# Fitting a nanobody to a Microbulbifer thioredoxin domain

A surface that mixes charged and greasy side chains poses a double problem: a binder has to cover the hydrocarbon while offering the polar groups something in exchange for the water they lose. The site here, on a thioredoxin domain-containing protein from Microbulbifer, spreads such a mixture across helices, loops and the edge of a strand. All structures and effects on binding below are a prediction model's estimates, presumably reasonable but not measured.

Target sequence: MKITLVKKILADGSPCAKCRDVQQKLEENDQLRFIDQTLIADMRDEQSPGLQLARKYNVERAPFFVVEEEGREPQIYTVYFKLVKDVLQKKAEESKLAS

Starting nanobody: QVQLQESGGGLVQPGGSLRLSCAASGDFSSIYRVGWYRQAPGHQRELVAVKYSGRTIEYTESVKGRFTISRDNARKMVYLQMNSLKPEDTAVYYCNAKGHRFEYYTILPAEYWGQGTQVTVSS

A model of the two together, with the target as the first chain:
Amino acid sequence: MKITLVKKILADGSPCAKCRDVQQKLEENDQLRFIDQTLIADMRDEQSPGLQLARKYNVERAPFFVVEEEGREPQIYTVYFKLVKDVLQKKAEESKLAS
Amino acid sequence: QVQLQESGGGLVQPGGSLRLSCAASGDFSSIYRVGWYRQAPGHQRELVAVKYSGRTIEYTESVKGRFTISRDNARKMVYLQMNSLKPEDTAVYYCNAKGHRFEYYTILPAEYWGQGTQVTVSS
């Protein structure tokens, strides 16, 4: 399983407020360990990898998560609490004193 | 990058106490998990204690109630307070940290190890 977080930088160069809120929740709940990479979608840079991924999955909102498992289609999460319920709670139970 | 250096090991009598220190250099704010591992001769390295940036702290069963991990962000330090030491606690103790590094719009996991400090509990 691979979990990618996509965060946005707005066209005026400022950070996305909702992205900051989700980052803080991940930190407070000790869930950063489950994020395999974070990609930045910089609205000022068409080549930024987060923006390329948003286009690939036709995602308009940020932040979002891409959850990849072998043998399954990628699952897109735009709601943090749904990612927690569907994915992160299970990973936390499996990972006590591990990694 | 982050570099880790342990200190505070030594020889101690059973029932004694030691405090291990781990000094970090570099971007310590990027670290979301600190930990202590130990390795005795002829054994695999084992996790002793871990502390996450949030509230999660975990200990291996044999040290619960005797060891306390802590982190000081201002001083860039990680500590292991070891009380009621036993001969079975004799090992090389390693500081470990997990965090993130930034590379061209990408943030990736990173892991760092200290060189170790010897703790010997005389029988």

Numbering runs sequentially along each chain and follows no antibody scheme. At the start, the binder's CDR1 and CDR2 loops meet target Asp30, Leu32 and Arg33, while CDR3 lies along the target strand bearing Thr38 and Ile40. Every swap is in the binder, and each design is built on the running best and compared with it.

## The strand edge and the rim of the site

The first design has serine in place of Arg33, which grazes target Ser99, and glutamate in place of Ile107, which rests on target Thr38 and pairs with its backbone. With these swaps, the binder is predicted to grip the target better, and it becomes the running best.

Ser33 makes no lasting contact, while Glu107 keeps both interactions with target Thr38. Binder Tyr105 gains a hydrogen bond to target Asp45, binder Leu108 settles against target Gln37, and binder Leu47 and Glu58 leave target Leu97. CDR3 may be better seated, though neither swap can take the credit alone.

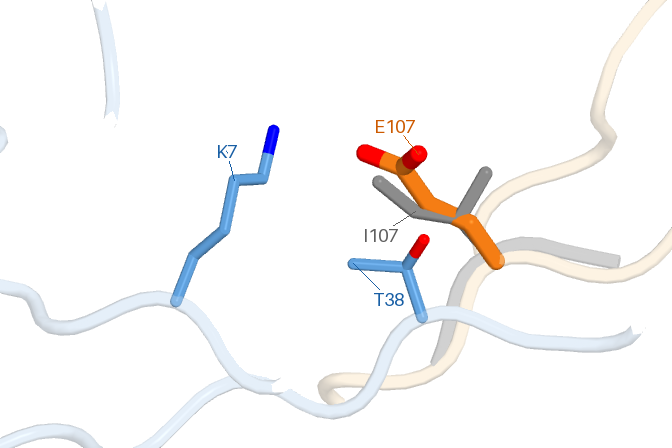
Glutamate in place of Ile107, with the old side chain gray, the new one orange, and target Lys7 and Thr38 blue. Here and below, any dashes link polar atoms that lie close in one sampled model; the discussion ignores those that don't recur across predictions.

Next comes asparagine in place of Arg55, which now only brushes target Asp30. The swap appears to have no effect on predicted binding and is not kept. Asparagine makes the same glancing contact, suggesting that arginine's positive charge gains little from the nearby carboxylate.

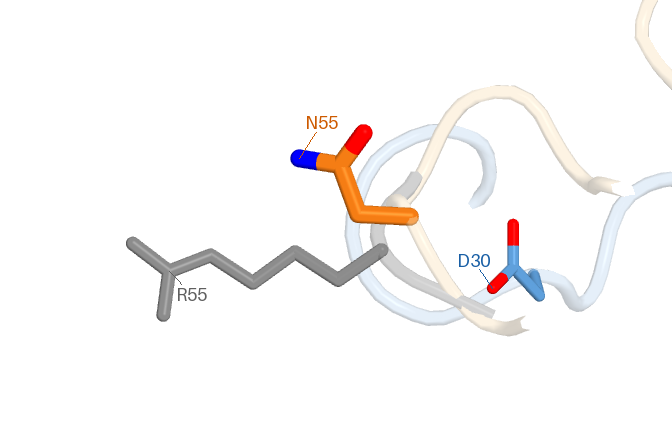
Asparagine in place of Arg55, with target Asp30.

This design puts phenylalanine in place of Tyr32, which lies against target Leu32 and Arg33, and threonine in place of Ser53, which skims target Glu27 and Asp30. When both are introduced, the modelled complex is essentially no different, and the running best stands. The contacts persist at both positions, so the hydroxyl of Tyr32 seems dispensable.

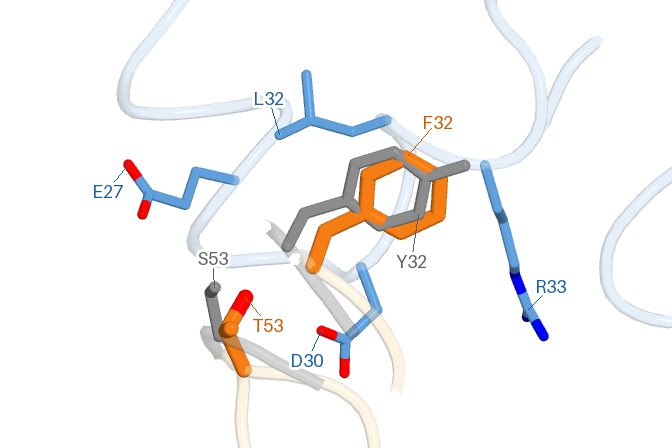
Phenylalanine in place of Tyr32 and threonine in place of Ser53, with target Glu27, Asp30, Leu32 and Arg33.

Lysine goes in place of Pro109, which sits against target Asp36. With lysine, the binder is expected to grip about the same, so proline stays. Lys109 still leans on target Asp36, adding a salt bridge to it and a hydrogen bond to the backbone of target Arg33. The cost of immobilizing and dehydrating a flexible side chain may cancel what those bonds offer.

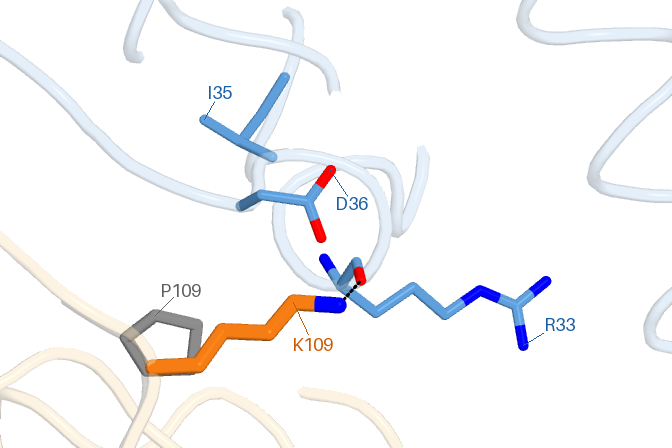
Lysine in place of Pro109, with target Arg33, Ile35 and Asp36.

## CDR2 and the target loop at Asp30

Proline is tried in place of Arg55, at the fringe of target Asp30. This swap appears to improve predicted binding and joins the running best. Pro55 only grazes target Glu28 and Asp30, so contacts do not explain the gain. Unlike arginine or asparagine, proline restricts its own backbone, which may hold CDR2 in a useful shape.

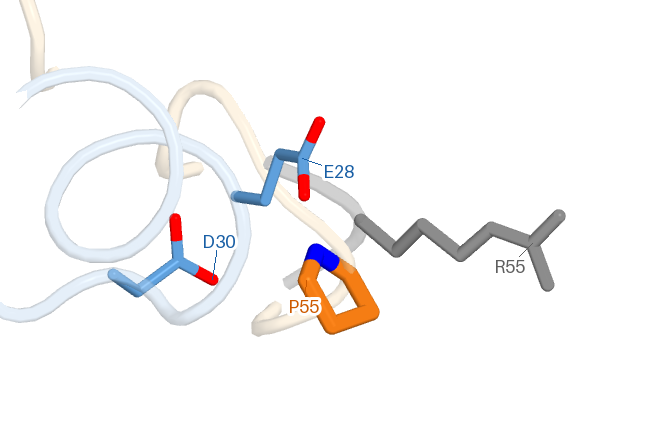
Proline in place of Arg55, with target Glu28 and Asp30.

The next design has tyrosine in place of Gly54, whose backbone hydrogen-bonds to target Asp30, and histidine in place of Tyr59, which has no stable target contact. When the pair is introduced, the computed complex is far weaker, and both are dropped. The binder has no reliable placement from which to read contacts. A ring at position 54 may crowd or distort the turn, but the two swaps are not separated.

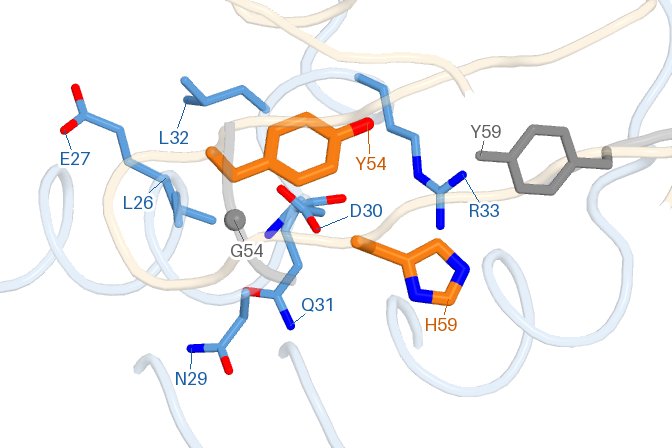
Tyrosine in place of Gly54 and histidine in place of Tyr59, laid onto the earlier design's pose, with target Leu26 through Arg33.

Tryptophan in place of Tyr59 again changes a residue with no lasting hold on the target. With it, the binder is predicted to grip about the same, and the running best is unchanged. Trp59 also stays out of steady contact. Its neighbor Glu58 gains a salt bridge to target Arg33, without evident benefit.

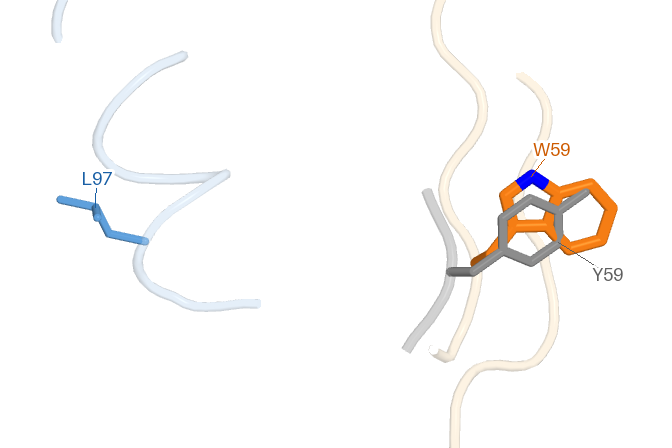
Tryptophan in place of Tyr59, with target Leu97.

## The helical patch and the far end of the strand

Serine goes in place of both Tyr32 and Tyr105. The first covers target Leu32 and Arg33. The second pairs with the backbone of target Ile40, nestles among target Ile40, Asp42, Asp45, Ser48 and Pro49, and hydrogen-bonds to both aspartates. The double swap appears to impair predicted binding severely and is discarded. No dependable arrangement of the complex emerges. Losing two rings probably removes much buried surface, though this design cannot apportion the damage.

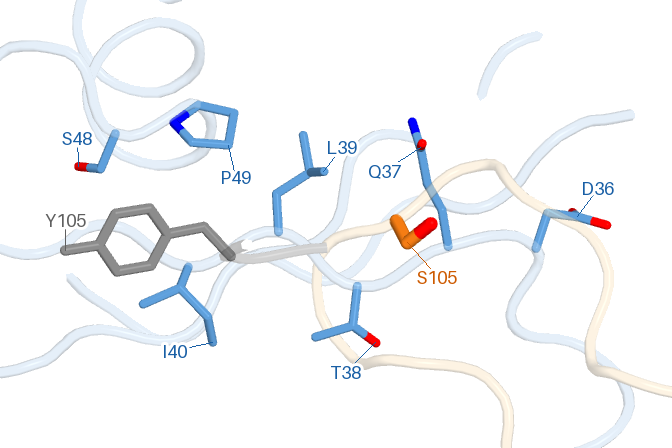
Serine in place of Tyr105, laid onto the earlier design's pose, with target Asp36 through Ile40, Ser48 and Pro49.

Serine in place of Tyr32 now comes alone, removing the ring from target Leu32 and Arg33. When it is introduced, the modelled complex is far weaker, so tyrosine stays. Ser32 makes no steady contact, and new hydrogen bonds from binder Ser53 to target Glu27 and Asp30 do not compensate. Serine is probably too small to cover this patch.

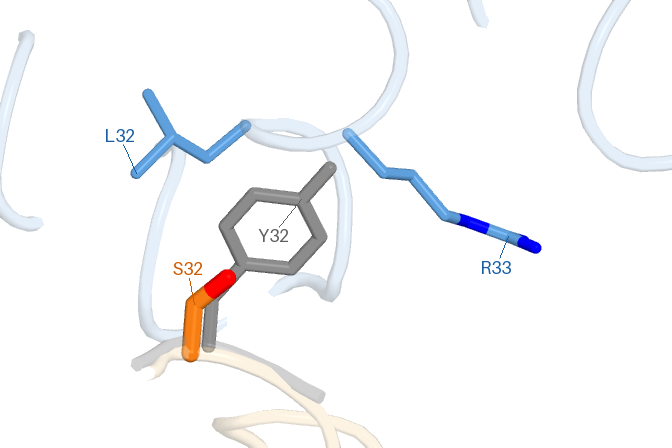
Serine in place of Tyr32, with target Leu32 and Arg33.

This design has leucine in place of Tyr104, which brushes target Asp45 and Gln47, and methionine in place of Tyr105, the hydrogen-bond partner of target Asp42 and Asp45. With these swaps, the binder is expected to grip worse, and neither is kept. Leu104 just reaches target Pro49. Met105 preserves the packing and backbone pairing but loses both bonds to the aspartates. That is a plausible cause, although the change at 104 may contribute.

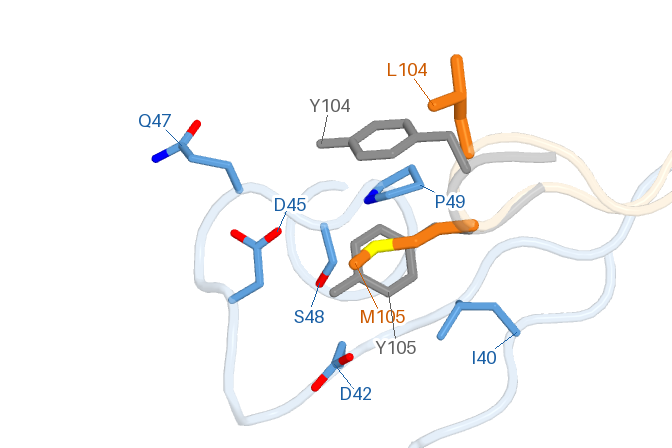
Leucine in place of Tyr104 and methionine in place of Tyr105, with target Ile40, Asp42, Asp45, Gln47, Ser48 and Pro49.

## The acidic flank and its neighbors

Aspartate goes in place of Pro55, which skims target Glu28 and Asp30, and isoleucine in place of Glu107, the backbone partner of target Thr38. Together they appear to impair predicted binding greatly, and the running best stands. The binder cannot be placed with confidence. Since the starting design accommodates Ile107, suspicion leans toward Asp55, which frees the backbone and brings negative charge near two target carboxylates, but it is not tested alone.

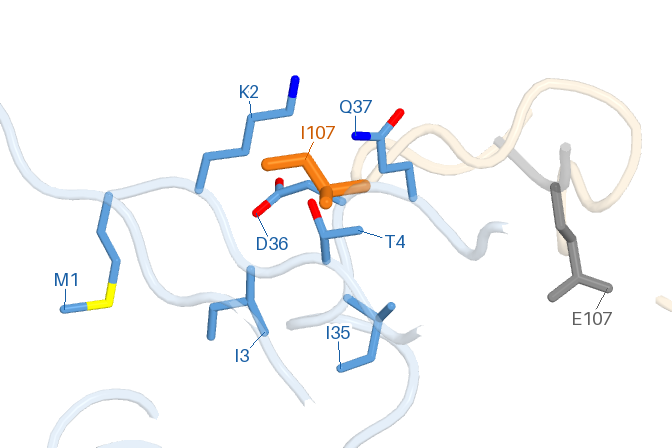
Isoleucine in place of Glu107, laid onto the earlier design's pose, with target Met1 through Thr4 and Ile35 through Gln37.

Next are arginine in place of Tyr32, the ring on target Leu32 and Arg33, and phenylalanine in place of Gly54, whose backbone bonds to target Asp30. When both are introduced, the computed complex is far weaker, and they are set aside. Its geometry is too uncertain to interpret. Charge repulsion at 32 or bulk at 54 could be responsible.

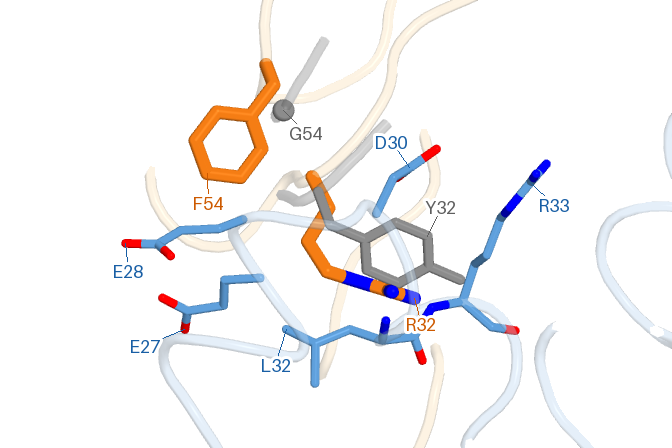
Arginine in place of Tyr32 and phenylalanine in place of Gly54, with target Glu27, Glu28, Asp30, Leu32 and Arg33.

Tryptophan is tried in place of Tyr105, which lies on target Ile40 and bonds to target Asp42 and Asp45. With tryptophan, the binder is predicted to grip worse, so tyrosine remains. Trp105 keeps the backbone pairing and extends its packing to target Gln47, but hydrogen-bonds to neither aspartate. Binder Phe102 comes off target Ile40, while binder Glu107 gains a salt bridge to target Lys7. A larger ring seems a poor substitute for a well-placed hydroxyl.

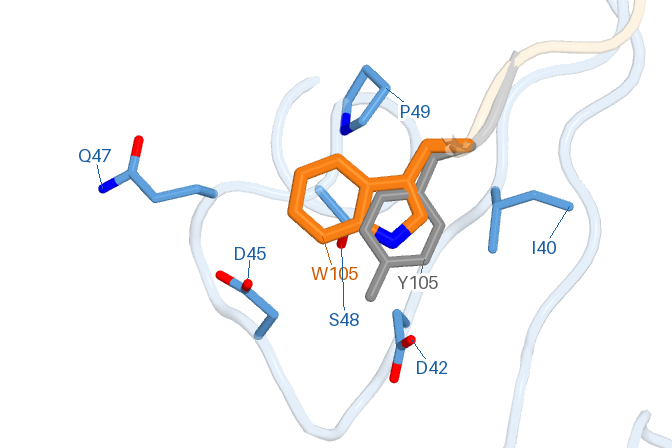
Tryptophan in place of Tyr105, with target Ile40, Asp42, Asp45, Gln47, Ser48 and Pro49.

Arginine in place of Tyr32 is now the only swap, again opposite target Leu32 and Arg33. It appears to impair modelled binding severely and is not kept. Arg32 still meets target Leu32 but no longer target Arg33, perhaps because like charges repel. Binder His100 also leaves target Leu32, and binder Pro109 leaves target Asp36. Since arginine alone causes a large loss, its earlier pairing with Phe54 says little about position 54.

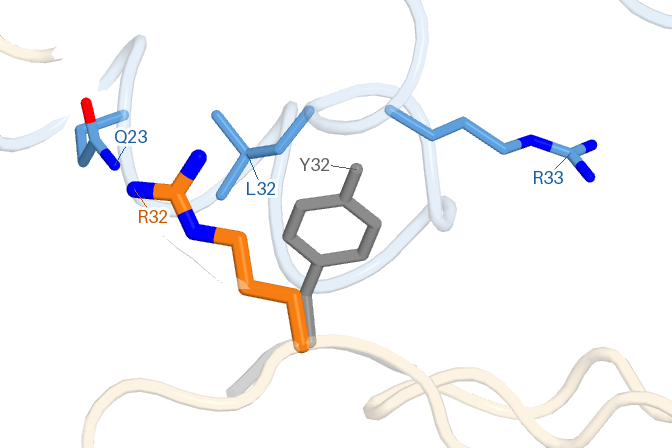
Arginine in place of Tyr32, with target Gln23, Leu32 and Arg33.

This design has glutamate in place of Tyr52 and lysine in place of Pro55. The tyrosine rests on target Asp30 and Arg33 and hydrogen-bonds to the latter, while the proline grazes target Glu28 and Asp30. When the pair is introduced, the predicted complex is weaker, and neither carries forward. Lys55 makes a backbone hydrogen bond to target Asp30. Glu52 loses target Arg33 and presses its negative charge close to target Asp30. That repulsion is a likely cause, possibly compounded by losing proline.

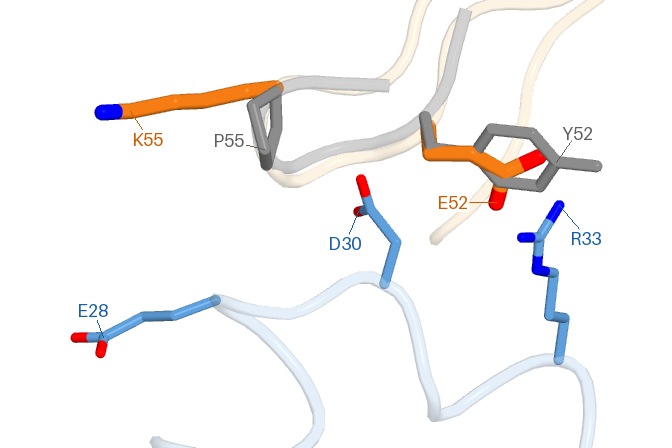
Glutamate in place of Tyr52 and lysine in place of Pro55, with target Glu28, Asp30 and Arg33.

## Around the target's leucines and isoleucine

Alanine goes in place of Phe102, which leans on target Ile40, and valine in place of Thr106, which lies against target Leu39. These swaps appear to improve predicted binding, and both enter the running best. Ala102 has no lasting contact, Val106 stays on target Leu39, and binder Glu107 gains a salt bridge to target Lys7. Valine has a methyl where threonine has a hydroxyl, which should suit a leucine neighbor, but its share cannot be separated from alanine's.

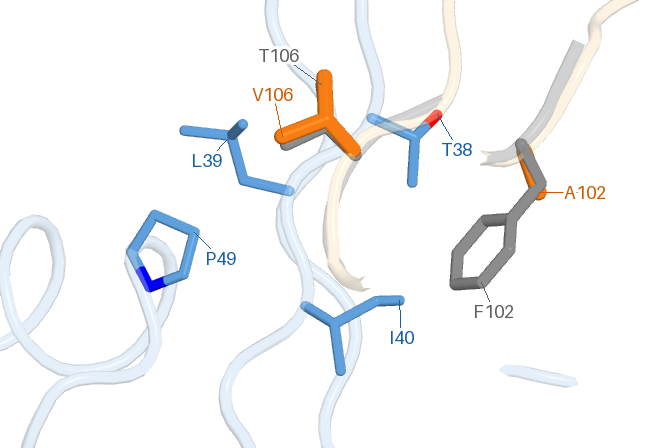
Alanine in place of Phe102 and valine in place of Thr106, with target Thr38, Leu39, Ile40 and Pro49.

Asparagine is tried in place of Tyr32, which still spans target Leu32 and Arg33. With asparagine, the binder is expected to grip far worse, and the swap is dropped. Asn32 touches only the leucine. Serine, arginine and asparagine all lose target Arg33 while phenylalanine keeps it, suggesting that a flat aromatic face is what engages both target residues.

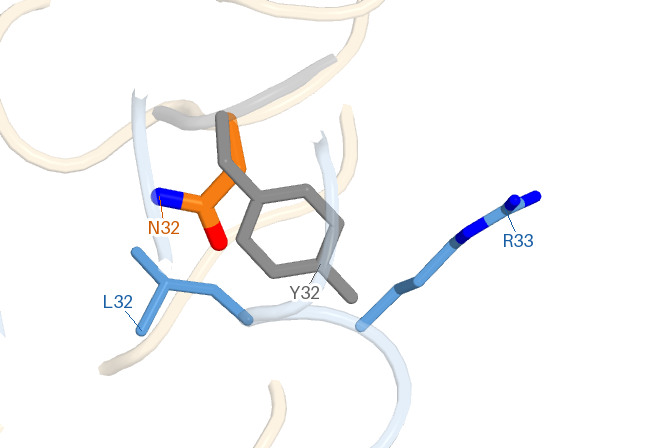
Asparagine in place of Tyr32, with target Leu32 and Arg33.

Phenylalanine in place of Tyr105 removes just the hydroxyl from the residue bonded to target Asp42 and Asp45. The swap appears to impair computed binding and is not kept. Phe105 retains the backbone pairing and every packing partner, but both bonds to the aspartates vanish. In agreement with methionine and tryptophan, this is the cleanest sign that those hydrogen bonds matter.

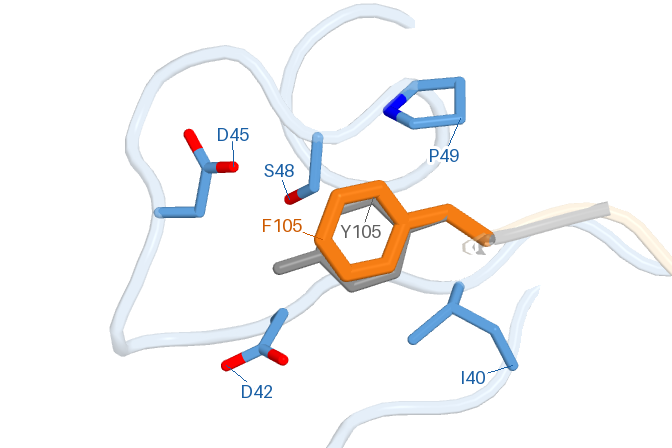
Phenylalanine in place of Tyr105, with target Ile40, Asp42, Asp45, Ser48 and Pro49.

## The whole interface

The best design overall has serine in place of Arg33, proline in place of Arg55, alanine in place of Phe102, valine in place of Thr106 and glutamate in place of Ile107. It is predicted to bind far better than the start, with a confidently modelled interface.

Final nanobody: QVQLQESGGGLVQPGGSLRLSCAASGDFSSIYSVGWYRQAPGHQRELVAVKYSGPTIEYTESVKGRFTISRDNARKMVYLQMNSLKPEDTAVYYCNAKGHRAEYYVELPAEYWGQGTQVTVSS

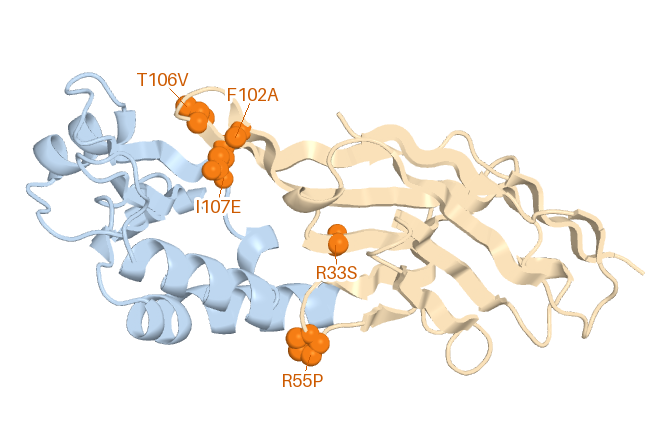
The whole final complex, with the target pale blue, the binder pale orange, and side chains that differ from the start as orange spheres.

The predictions favor two aromatic anchors with different needs. Binder position 32 wants a ring against target Leu32 and Arg33, with the hydroxyl apparently optional. Position 105 wants tyrosine, whose hydroxyl reaches target Asp42 and Asp45. Along the strand, the favored CDR3 pairs its backbone with target Thr38 and Ile40, sets valine against target Leu39, and offers glutamate to target Lys7. In CDR2, the favored arrangement has Tyr52 on target Asp30 and Arg33, Gly54 and Thr56 hydrogen-bonded to that aspartate, and proline at 55.

The predictions argue against small polar or positively charged residues at binder position 32, and against losing the hydroxyl at 105. Less firmly, because the evidence comes from paired swaps, they discourage bulk at 54 and acidic side chains at 52 or 55. An extra salt bridge is no guarantee of progress, since those formed from binder positions 58 and 109 leave predicted binding about the same.